The target is proteasome assembly chaperone 1 from Pentapetalae: MEDVLTDIPPPSRFYEEDLYNFTPPLPPIPSPFLLFSNPKPNEPLRPTLLIIALSSPSLYVFHHLPSKVLIGSLTLPEIPFSGNSIEPSLRDKSCNIYAIGDKNNSVLVVSVQCPVAVERSHLVAKVLISEQIIPERVLVFDSIQRQNFRGRLLPDEPFAFKLVTSLERKEPSDSRALKGLDYLPSGSLVDGLGAALLARCQMKSIKGTLCVAWPEVGGVAVTLVKSLLKSVLPSLDINIHEDKDLWSSQNRDHHFDSNMYT

The starting binder is a nanobody (VHH) of 119 residues: QVQLQESGGGLVQSGGSLRLSCAASRNILIFDEMGWYRQAPGNQRELVASITRAGFTDYVDSVKGRFTISRDIAENTVYLQMNSLNPEDTAVYYCKGDIIRNSRLKSYWGKGTQVTVSS

Co-folded model of the target and the binder:
Amino acid sequence: MEDVLTDIPPPSRFYEEDLYNFTPPLPPIPSPFLLFSNPKPNEPLRPTLLIIALSSPSLYVFHHLPSKVLIGSLTLPEIPFSGNSIEPSLRDKSCNIYAIGDKNNSVLVVSVQCPVAVERSHLVAKVLISEQIIPERVLVFDSIQRQNFRGRLLPDEPFAFKLVTSLERKEPSDSRALKGLDYLPSGSLVDGLGAALLARCQMKSIKGTLCVAWPEVGGVAVTLVKSLLKSVLPSLDINIHEDKDLWSSQNRDHHFDSNMYT
Amino acid sequence: QVQLQESGGGLVQSGGSLRLSCAASRNILIFDEMGWYRQAPGNQRELVASITRAGFTDYVDSVKGRFTISRDIAENTVYLQMNSLNPEDTAVYYCKGDIIRNSRLKSYWGKGTQVTVSS
Repeated sequence: MEDVLTDIPPPSRFYEEDLYNFTPPLPPIPSPFLLFSNPKPNEPLRPTLLIIALSSPSLYVFHHLPSKVLIGSLTLPEIPFSGNSIEPSLRDKSCNIYAIGDKNNSVLVVSVQCPVAVERSHLVAKVLISEQIIPERVLVFDSIQRQNFRGRLLPDEPFAFKLVTSLERKEPSDSRALKGLDYLPSGSLVDGLGAALLARCQMKSIKGTLCVAWPEVGGVAVTLVKSLLKSVLPSLDINIHEDKDLWSSQNRDHHFDSNMYT
Repeated sequence: QVQLQESGGGLVQSGGSLRLSCAASRNILIFDEMGWYRQAPGNQRELVASITRAGFTDYVDSVKGRFTISRDIAENTVYLQMNSLNPEDTAVYYCKGDIIRNSRLKSYWGKGTQVTVSS
């Protein structure tokens, strides 16, 4: 008998016109995977901090981080790499993994510039927080549409809120990530890769923080994210000029579609 | 209410030095970051140097090695030591303090102090 996944009434799933125009289903898309640029033997990476940039403002800030060393990337087989630049570019459809500051890989940064379909988010989260990368703490920079926010705010005022895993919530108040941010009000909507990453952290008993910020683009958003990143990595020399036009015009289509839909 | 007041600007010859001060009306450790910005006529305000609550500093490339940001927490004052000044350093210099609180970034600015470098 049919299982639950195929138990769809009506049983007329094949009308005569459907039989005439039958198209076989496409093969399943392979799972995403990690590639490391200098693969050492079997030891997993154990960063004390893994920072993941999903929002356009966070990607802009991470692009301008000095002293980052490319150590690997996440490959999405459904995303073609043709047309990516030899040197790193904000226009690339890439998901690069960088080490910051030291050779012990204690702080890793992931720039998710490639579009991630909502239905693929759990697979990507599983790979980024995996047996190959076992972080102590995770920090995700995402955005939120104003209509998905369920709190009281002044009109047009930029903001950022956080959601955390149970383990992060138990941290002493002076040790918590992004201490100046309030928790996202209940009833607010968070989805996609950011939500999947936080859920993965919760499942793996990892200290996780998801930051969602508005506006979704623009120099005000970049300034806010830069300040938040400096509160977490105060030793970094973040040399970002206040040129908002470069990233907002170049990144809108790629990040808008992948970061904003449920 | 937080107030920031700059002082120490003036006229100096090329190659000279100045030290700017930014006195805060409250403990400067309330700020997540403090910094110096400058604005030449007709230009936008640009970052010069910053210092985080933890004491880490950041500089724009054009002033690295010439300018030093520092602070005296007991005096609630942030300093900018400017050495080897050149005419391109001529601007109004502003002190800024940033606080991330209640899910917002709030910025406080001083009124500025003029620095003029003659050739």

The site on the target includes a strand with its flanking loop (E157 to F161), a loop from G180 to D182, a helix carrying T223, L224, S227, L228 and K230, and the stretch from P234 to N239. The nanobody's CDR3 loop lies against the strand, the G180 loop and the helix, while its CDR2 loop faces P234, S235 and D237. Numbering is sequential along each chain and follows no antibody scheme. All structures and binding effects here are computed, and none has been measured.

Round 1. Binder S50 in CDR2 grazes target K230. In CDR3, S103 hydrogen-bonds to the backbone of target A160, G180 and D182 and rests on F161, while L105 lies against target T223, L224 and S227. Is predicted binding enhanced by S50->A + S103->D + L105->M?

Result: No, greatly diminished, so the starting design remains the running best. The variant cannot be placed reliably on the target. An aspartate may sit poorly among backbone carbonyls and near target D182, but the loss cannot be assigned to any one of the three changes.

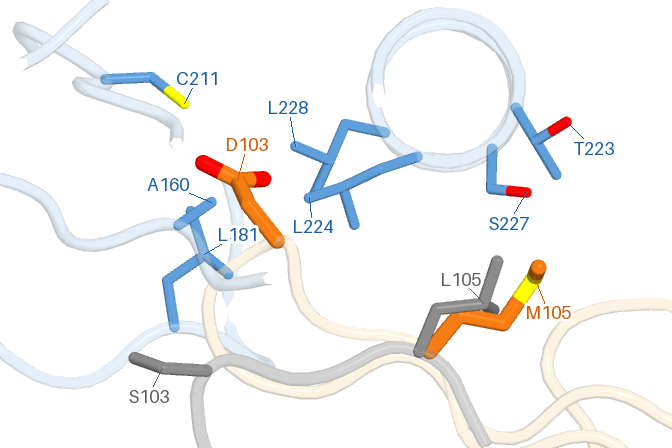
S103->D and L105->M are laid onto the earlier pose near target A160, L181 and L224, with old side chains gray, new ones orange and target residues blue. In every panel, a dashed line is a polar contact in that particular model; the description keeps to bonds found in a majority of the models.

Round 2. Binder T52 in CDR2 only brushes target K230 and P234. Does T52->I help or hurt predicted binding?

Result: Neither, and the change is not kept. Isoleucine packs against both target residues, and binder D61 gains a hydrogen bond to target N239. These added contacts bring no evident advantage.

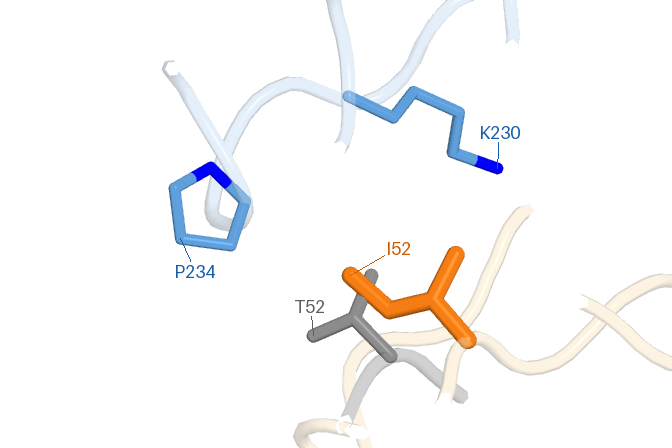
T52->I is shown beside target K230 and P234.

Round 3. Binder R104 in CDR3 lies against target E157 and forms a salt bridge with it. Claim: the R104->L variant and the running best are predicted to bind about equally. True or false?

Result: False; the variant is predicted to bind far worse, and R104 stays. No dependable binding arrangement emerges. Leucine is hydrophobic and cannot pair with a carboxylate, so the missing salt bridge is a likely cause.

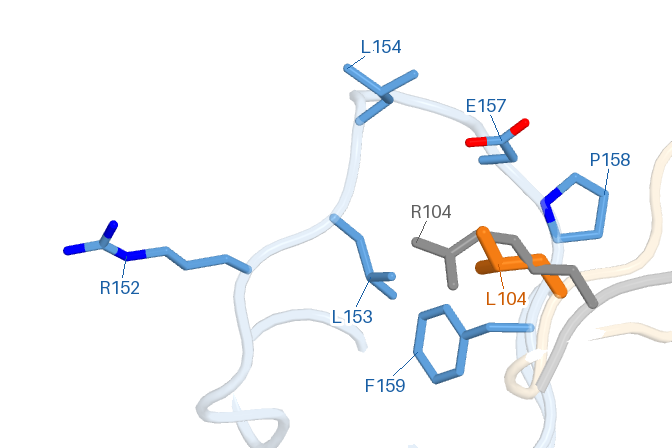
R104->L is shown with target R152, L153, E157 and F159.

Round 4. Binder I100 in CDR3 nestles against target G180, S227 and L228. Relative to the running best, would I100->G be expected to raise or lower binding?

Result: Lower it, most likely by a wide margin, so I100 stays. The model finds no convincing fit. Glycine has no side chain, which probably leaves a gap between the target's loop and helix and may also loosen CDR3.

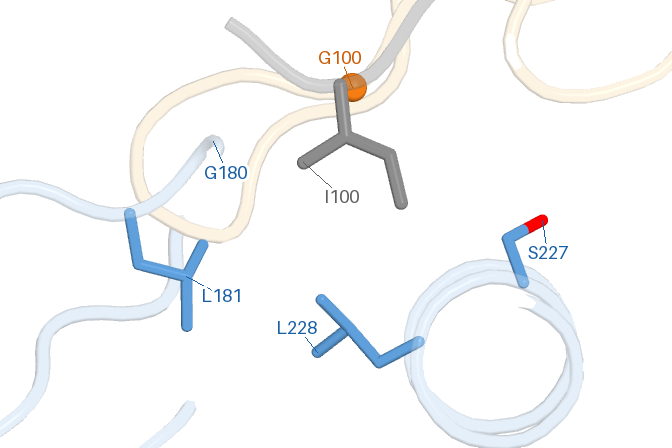
I100->G is overlaid on the earlier pose among target G180, L181, S227 and L228.

Round 5. Binder L105 covers T223, L224 and S227 on the target helix. What is your best estimate of whether L105->N strengthens, weakens or preserves binding?

Result: Weakens it greatly, by this computed estimate, and the change is dropped. The variant's position on the target is uncertain. Asparagine is close to leucine in size but polar, which suggests that the surface around target L224 needs a nonpolar partner.

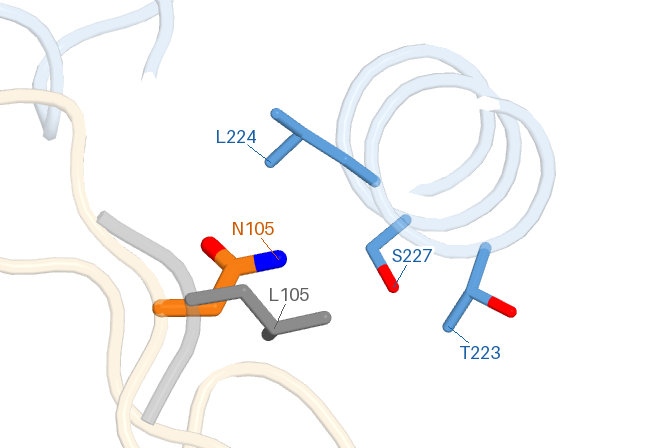
L105->N is laid onto the earlier pose beside target T223, L224 and S227.

Round 6. Binder R104 pairs its positive charge with target E157. Is predicted binding enhanced by R104->G?

Result: No, sharply diminished, and the arginine is retained. No trustworthy complex is obtained. Like leucine, glycine removes the charge pair, and it also gives up the long side chain that lies along the target. Both losses plausibly matter.

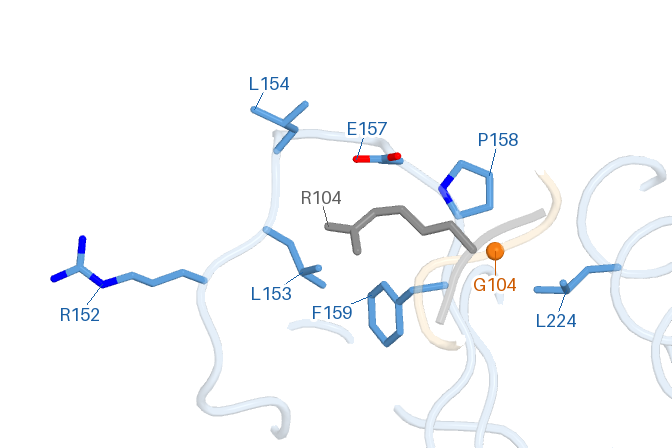
R104->G is superimposed on the earlier pose near target E157, P158 and F159.

Round 7. Binder S103 makes backbone-to-backbone hydrogen bonds with target A160 and G180, bonds through its side chain to the backbone of A160 and D182, and touches F161. Does S103->I help or hurt modelled binding?

Result: Hurts, severely, so S103 stays. The nanobody has no well-defined placement. Isoleucine lacks the hydroxyl, and its branched bulk could hold the two backbones too far apart to bond.

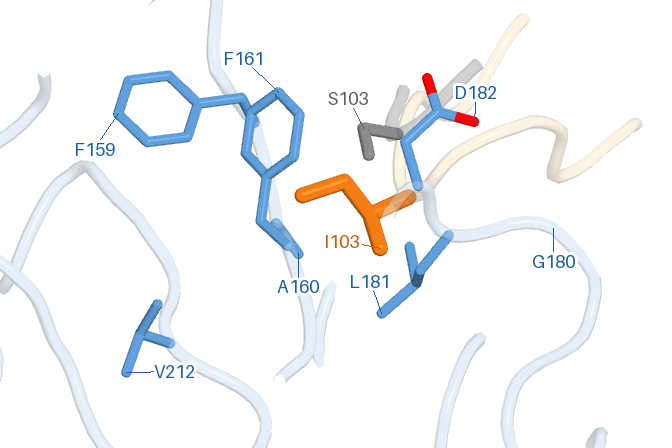
S103->I is laid onto the earlier pose among target A160, F161, G180 and D182.

Round 8. Binder I100 sits between target G180 and the helix residues S227 and L228. Claim: the I100->Y variant and the running best are expected to bind about equally. True or false?

Result: False; the variant is expected to bind much worse and is set aside. There is no reliable structure from which to read contacts. Tyrosine's particular shape, or the position of its hydroxyl, may suit this partly nonpolar spot poorly.

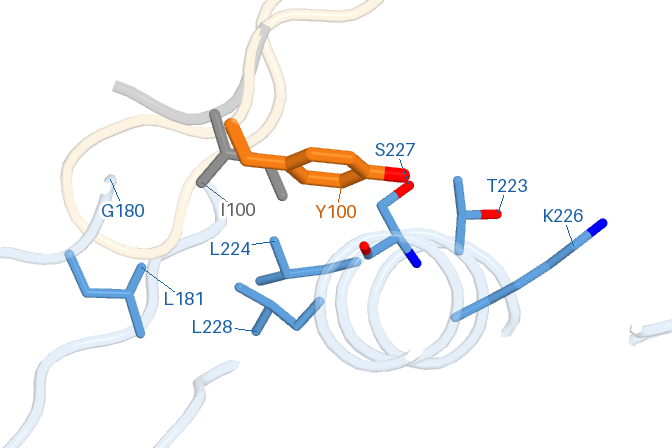
I100->Y is overlaid on the earlier pose near target L181, L224, S227 and L228.

Round 9. Binder D58 in CDR2 lies against target D237, which carries the same charge. Relative to the running best, would D58->G be expected to raise or lower binding?

Result: Raise it, most likely, and this variant becomes the running best. G58 makes only faint contact with D237. Since glycine adds no side-chain interaction, the gain probably comes from relieving the repulsion between the carboxylates.

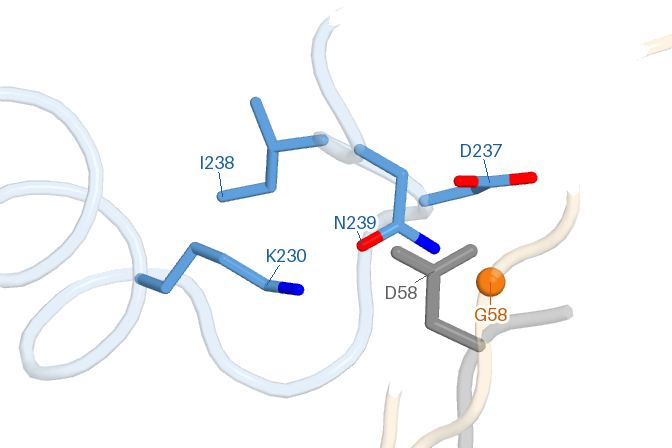
D58->G is shown with target K230, D237 and N239.

Round 10. Binder F56 in CDR2 rests on target P234 and S235. Would you estimate that F56->Y strengthens, weakens or preserves binding?

Result: Preserves it, by this prediction, and the running best keeps F56. Tyrosine rests on the same residues. Its ring apparently does the same job, with little contribution from the hydroxyl.

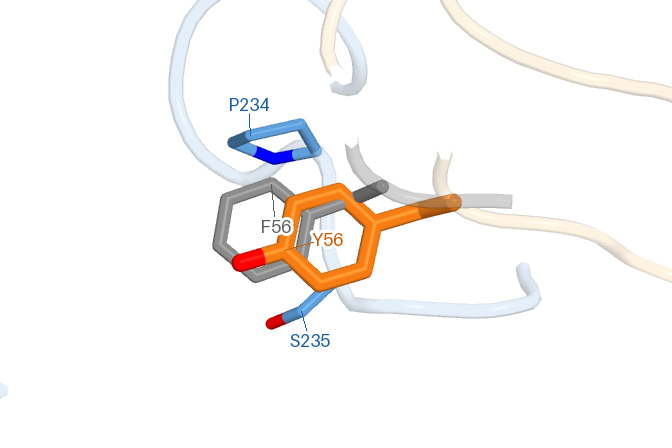
F56->Y is shown against target P234 and S235.

Round 11. The ring of binder F56 still covers target P234 and S235. Is computed binding enhanced by F56->N?

Result: No, heavily diminished, and the change is discarded. The model cannot settle on a bound position. Aromatic rings stack well on proline, and the contrast with tyrosine suggests that small, polar asparagine lacks the broad face this contact needs.

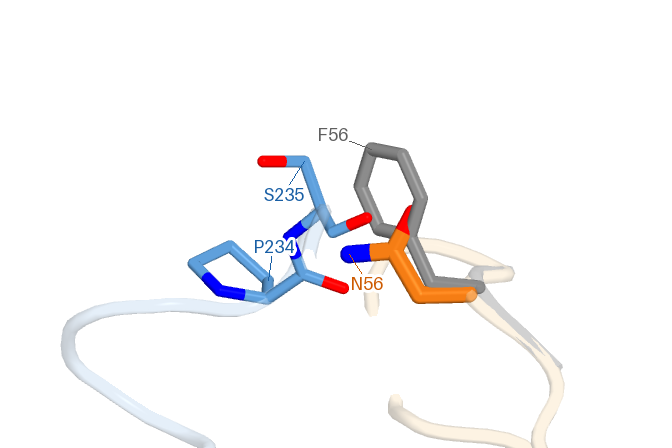
F56->N is laid onto the earlier pose beside target P234 and S235.

Round 12. Binder T52 lightly touches target K230 and P234, binder G58 skims target D237, and binder I100 packs against target G180, S227 and L228. Does T52->I + G58->S + I100->W help or hurt predicted binding?

Result: Helps, and all three changes enter the running best. I52 packs against P234, and S58 hydrogen-bonds to D237. W100 spreads across target A160, L181, L224, S227 and L228 and hydrogen-bonds to S227. Some contacts are lost: a hydrogen bond from binder S50 to target K230, the backbone bond from binder N102 to target G180, and the packing of binder L105 on target T223.

Tryptophan may fill the space between strand, loop and helix in a way tyrosine cannot, while serine offers D237 an uncharged partner. T52->I is neutral alone in round 2, which points toward the other two changes, but neither is tested by itself.

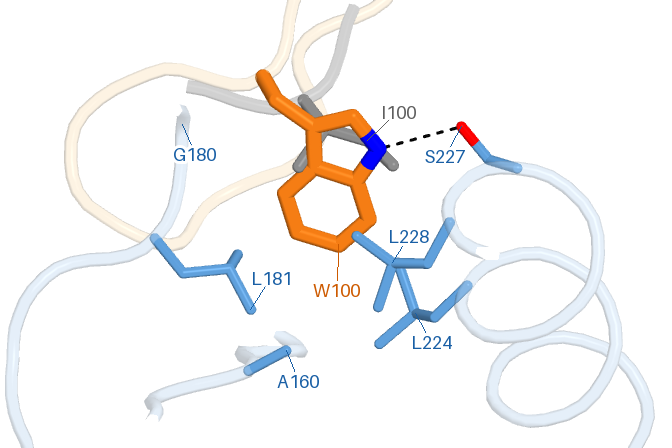
I100->W is shown among target A160, G180, L181, L224, S227 and L228.

Round 13. Binder W100 spans target A160, L181 and the helix, binder N102 just reaches target G180 and D182, and binder S103 keeps its bonds to the target backbone. Claim: the W100->I + N102->R + S103->G variant and the running best are modelled to bind about equally. True or false?

Result: False; modelled binding is far worse, and the set is rejected. No credible docked arrangement is found. Losing the tryptophan's packing and the serine's hydroxyl could both contribute, though this round cannot separate the three changes.

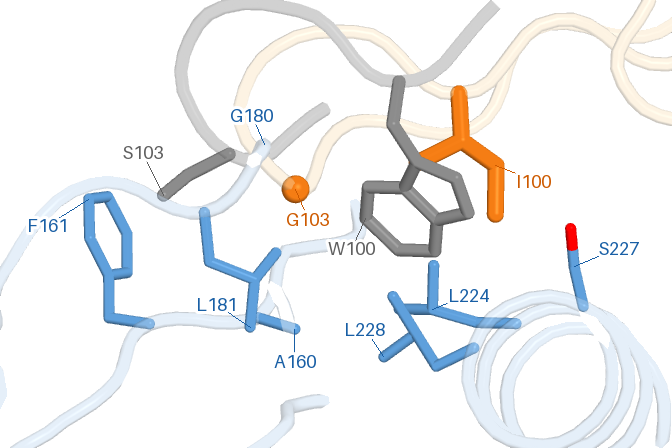
S103->G and W100->I are shown with target A160, F161, L181, S227 and L228.

Round 14. In the running best, binder R104 lies along target F159 as well as E157 and keeps its salt bridge. Would R104->G be expected to raise or lower binding in this setting?

Result: Lower it, most likely by a great deal, so R104 is kept. As in round 6, the bound position becomes unreliable. The changes adopted since then apparently cannot make up for the arginine's charge pairing and packing.

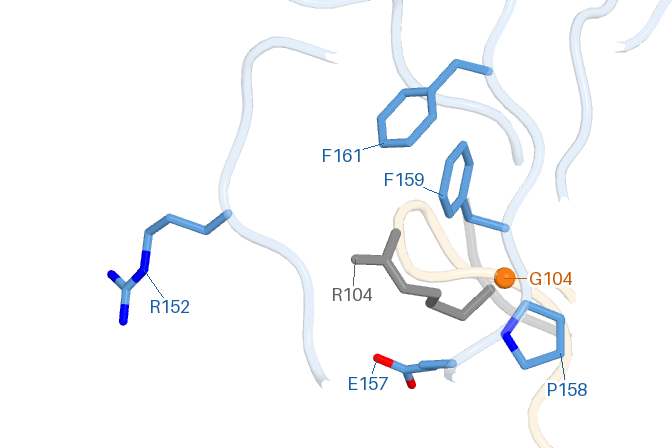
R104->G is overlaid on the earlier pose near target R152, E157, F159 and F161.

Round 15. Binder S103 sits against target F161 while bonding to the backbone of A160, G180 and D182. What is your best estimate of whether S103->F strengthens, weakens or preserves binding?

Result: Weakens it drastically, by this prediction, and serine stays. The variant yields no dependable complex. Although target F161 is aromatic, a ring here probably crowds the backbone contacts, and it cannot replace the hydroxyl's hydrogen bonds.

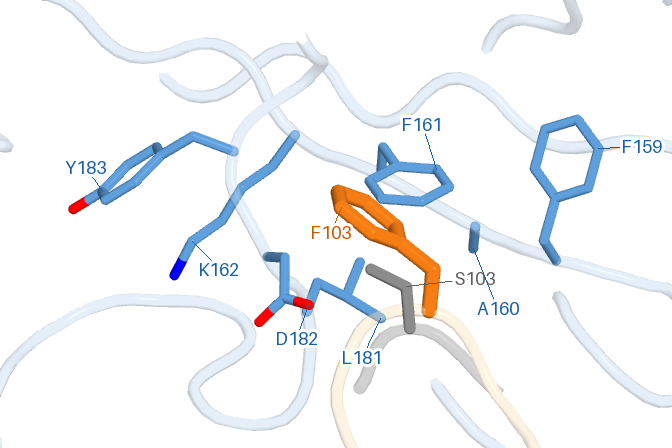
S103->F is laid onto the earlier pose among target A160, F161, L181 and D182.

Round 16. Binder N102 in CDR3 has only glancing contact with target G180 and D182. Is predicted binding enhanced by N102->R alone?

Result: Yes, enhanced, and the change joins the running best. Arginine touches the same residues just as lightly, so the contacts do not explain the gain. Longer-range attraction to D182 is one possibility. The loss in round 13 now seems more likely to stem from W100->I, S103->G or both.

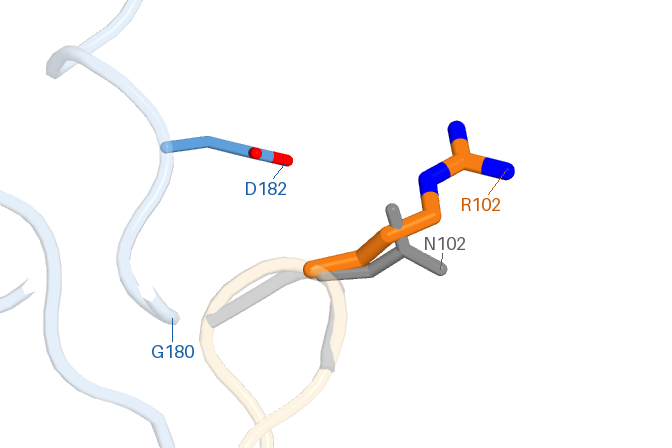
N102->R is shown near target G180 and D182.

Round 17. Binder S58 hydrogen-bonds to target D237 and lies against N239. Does S58->R help or hurt predicted binding?

Result: Hurts, and S58 stays. The arginine ends up near the positive charge of target K230, and the nanobody shifts, bringing its framework residues L47 and V60 against target I240. Repulsion and the lost hydrogen bond probably outweigh that new packing. With both D237 and K230 nearby, either charge at binder position 58 can meet a like charge.

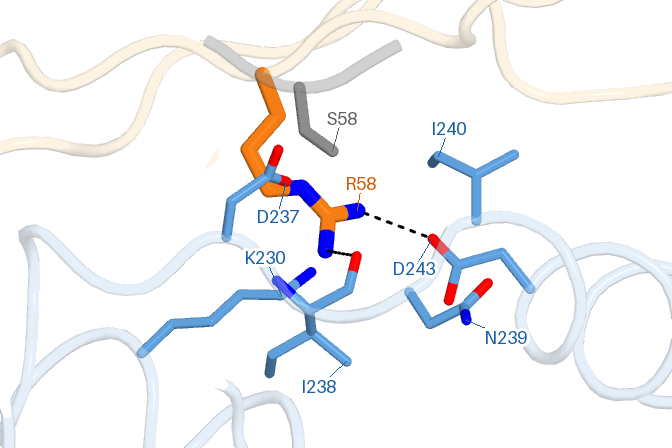
S58->R is shown with target K230, D237, N239 and I240.

The best design overall is the one from round 16: QVQLQESGGGLVQSGGSLRLSCAASRNILIFDEMGWYRQAPGNQRELVASIIRAGFTSYVDSVKGRFTISRDIAENTVYLQMNSLNPEDTAVYYCKGDIWRRSRLKSYWGKGTQVTVSS

It differs from the start by T52->I + D58->S + I100->W + N102->R. It is predicted to bind far better than the starting nanobody, and its interface is modelled with confidence.

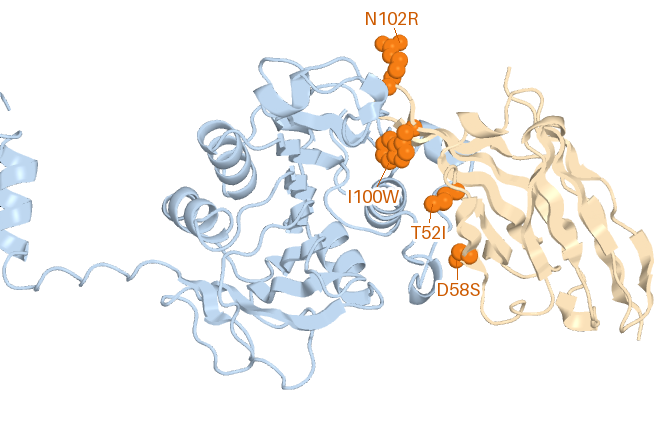
The whole final complex is shown with the target pale blue, the binder pale orange and the side chains that differ from the start as orange spheres.

The predictions favor a binder whose CDR3 carries much of the interface. At position 100 they favor tryptophan, which reaches the target's strand, loop and helix, although its benefit is seen only alongside other changes. Isoleucine is workable there, whereas glycine and tyrosine fare badly. They also favor a small serine at 103 to bond with the target backbone, arginine at 104 to pair with target E157, and nonpolar leucine at 105 against target L224. Arginine is preferred over asparagine at 102, for reasons that remain unclear.

In CDR2, the predictions favor an aromatic ring at 56, either phenylalanine or tyrosine, over target P234, and a small uncharged residue at 58 beside target D237. Position 52 accepts threonine or isoleucine. The salt bridge from binder E33 in CDR1 to target K230 is present in both the starting and final designs, but its importance is untested. The choices to avoid, by these predictions, are a charged side chain at 58, bulk at 103, loss of the positive charge at 104, and a small polar residue such as asparagine at 56 or 105.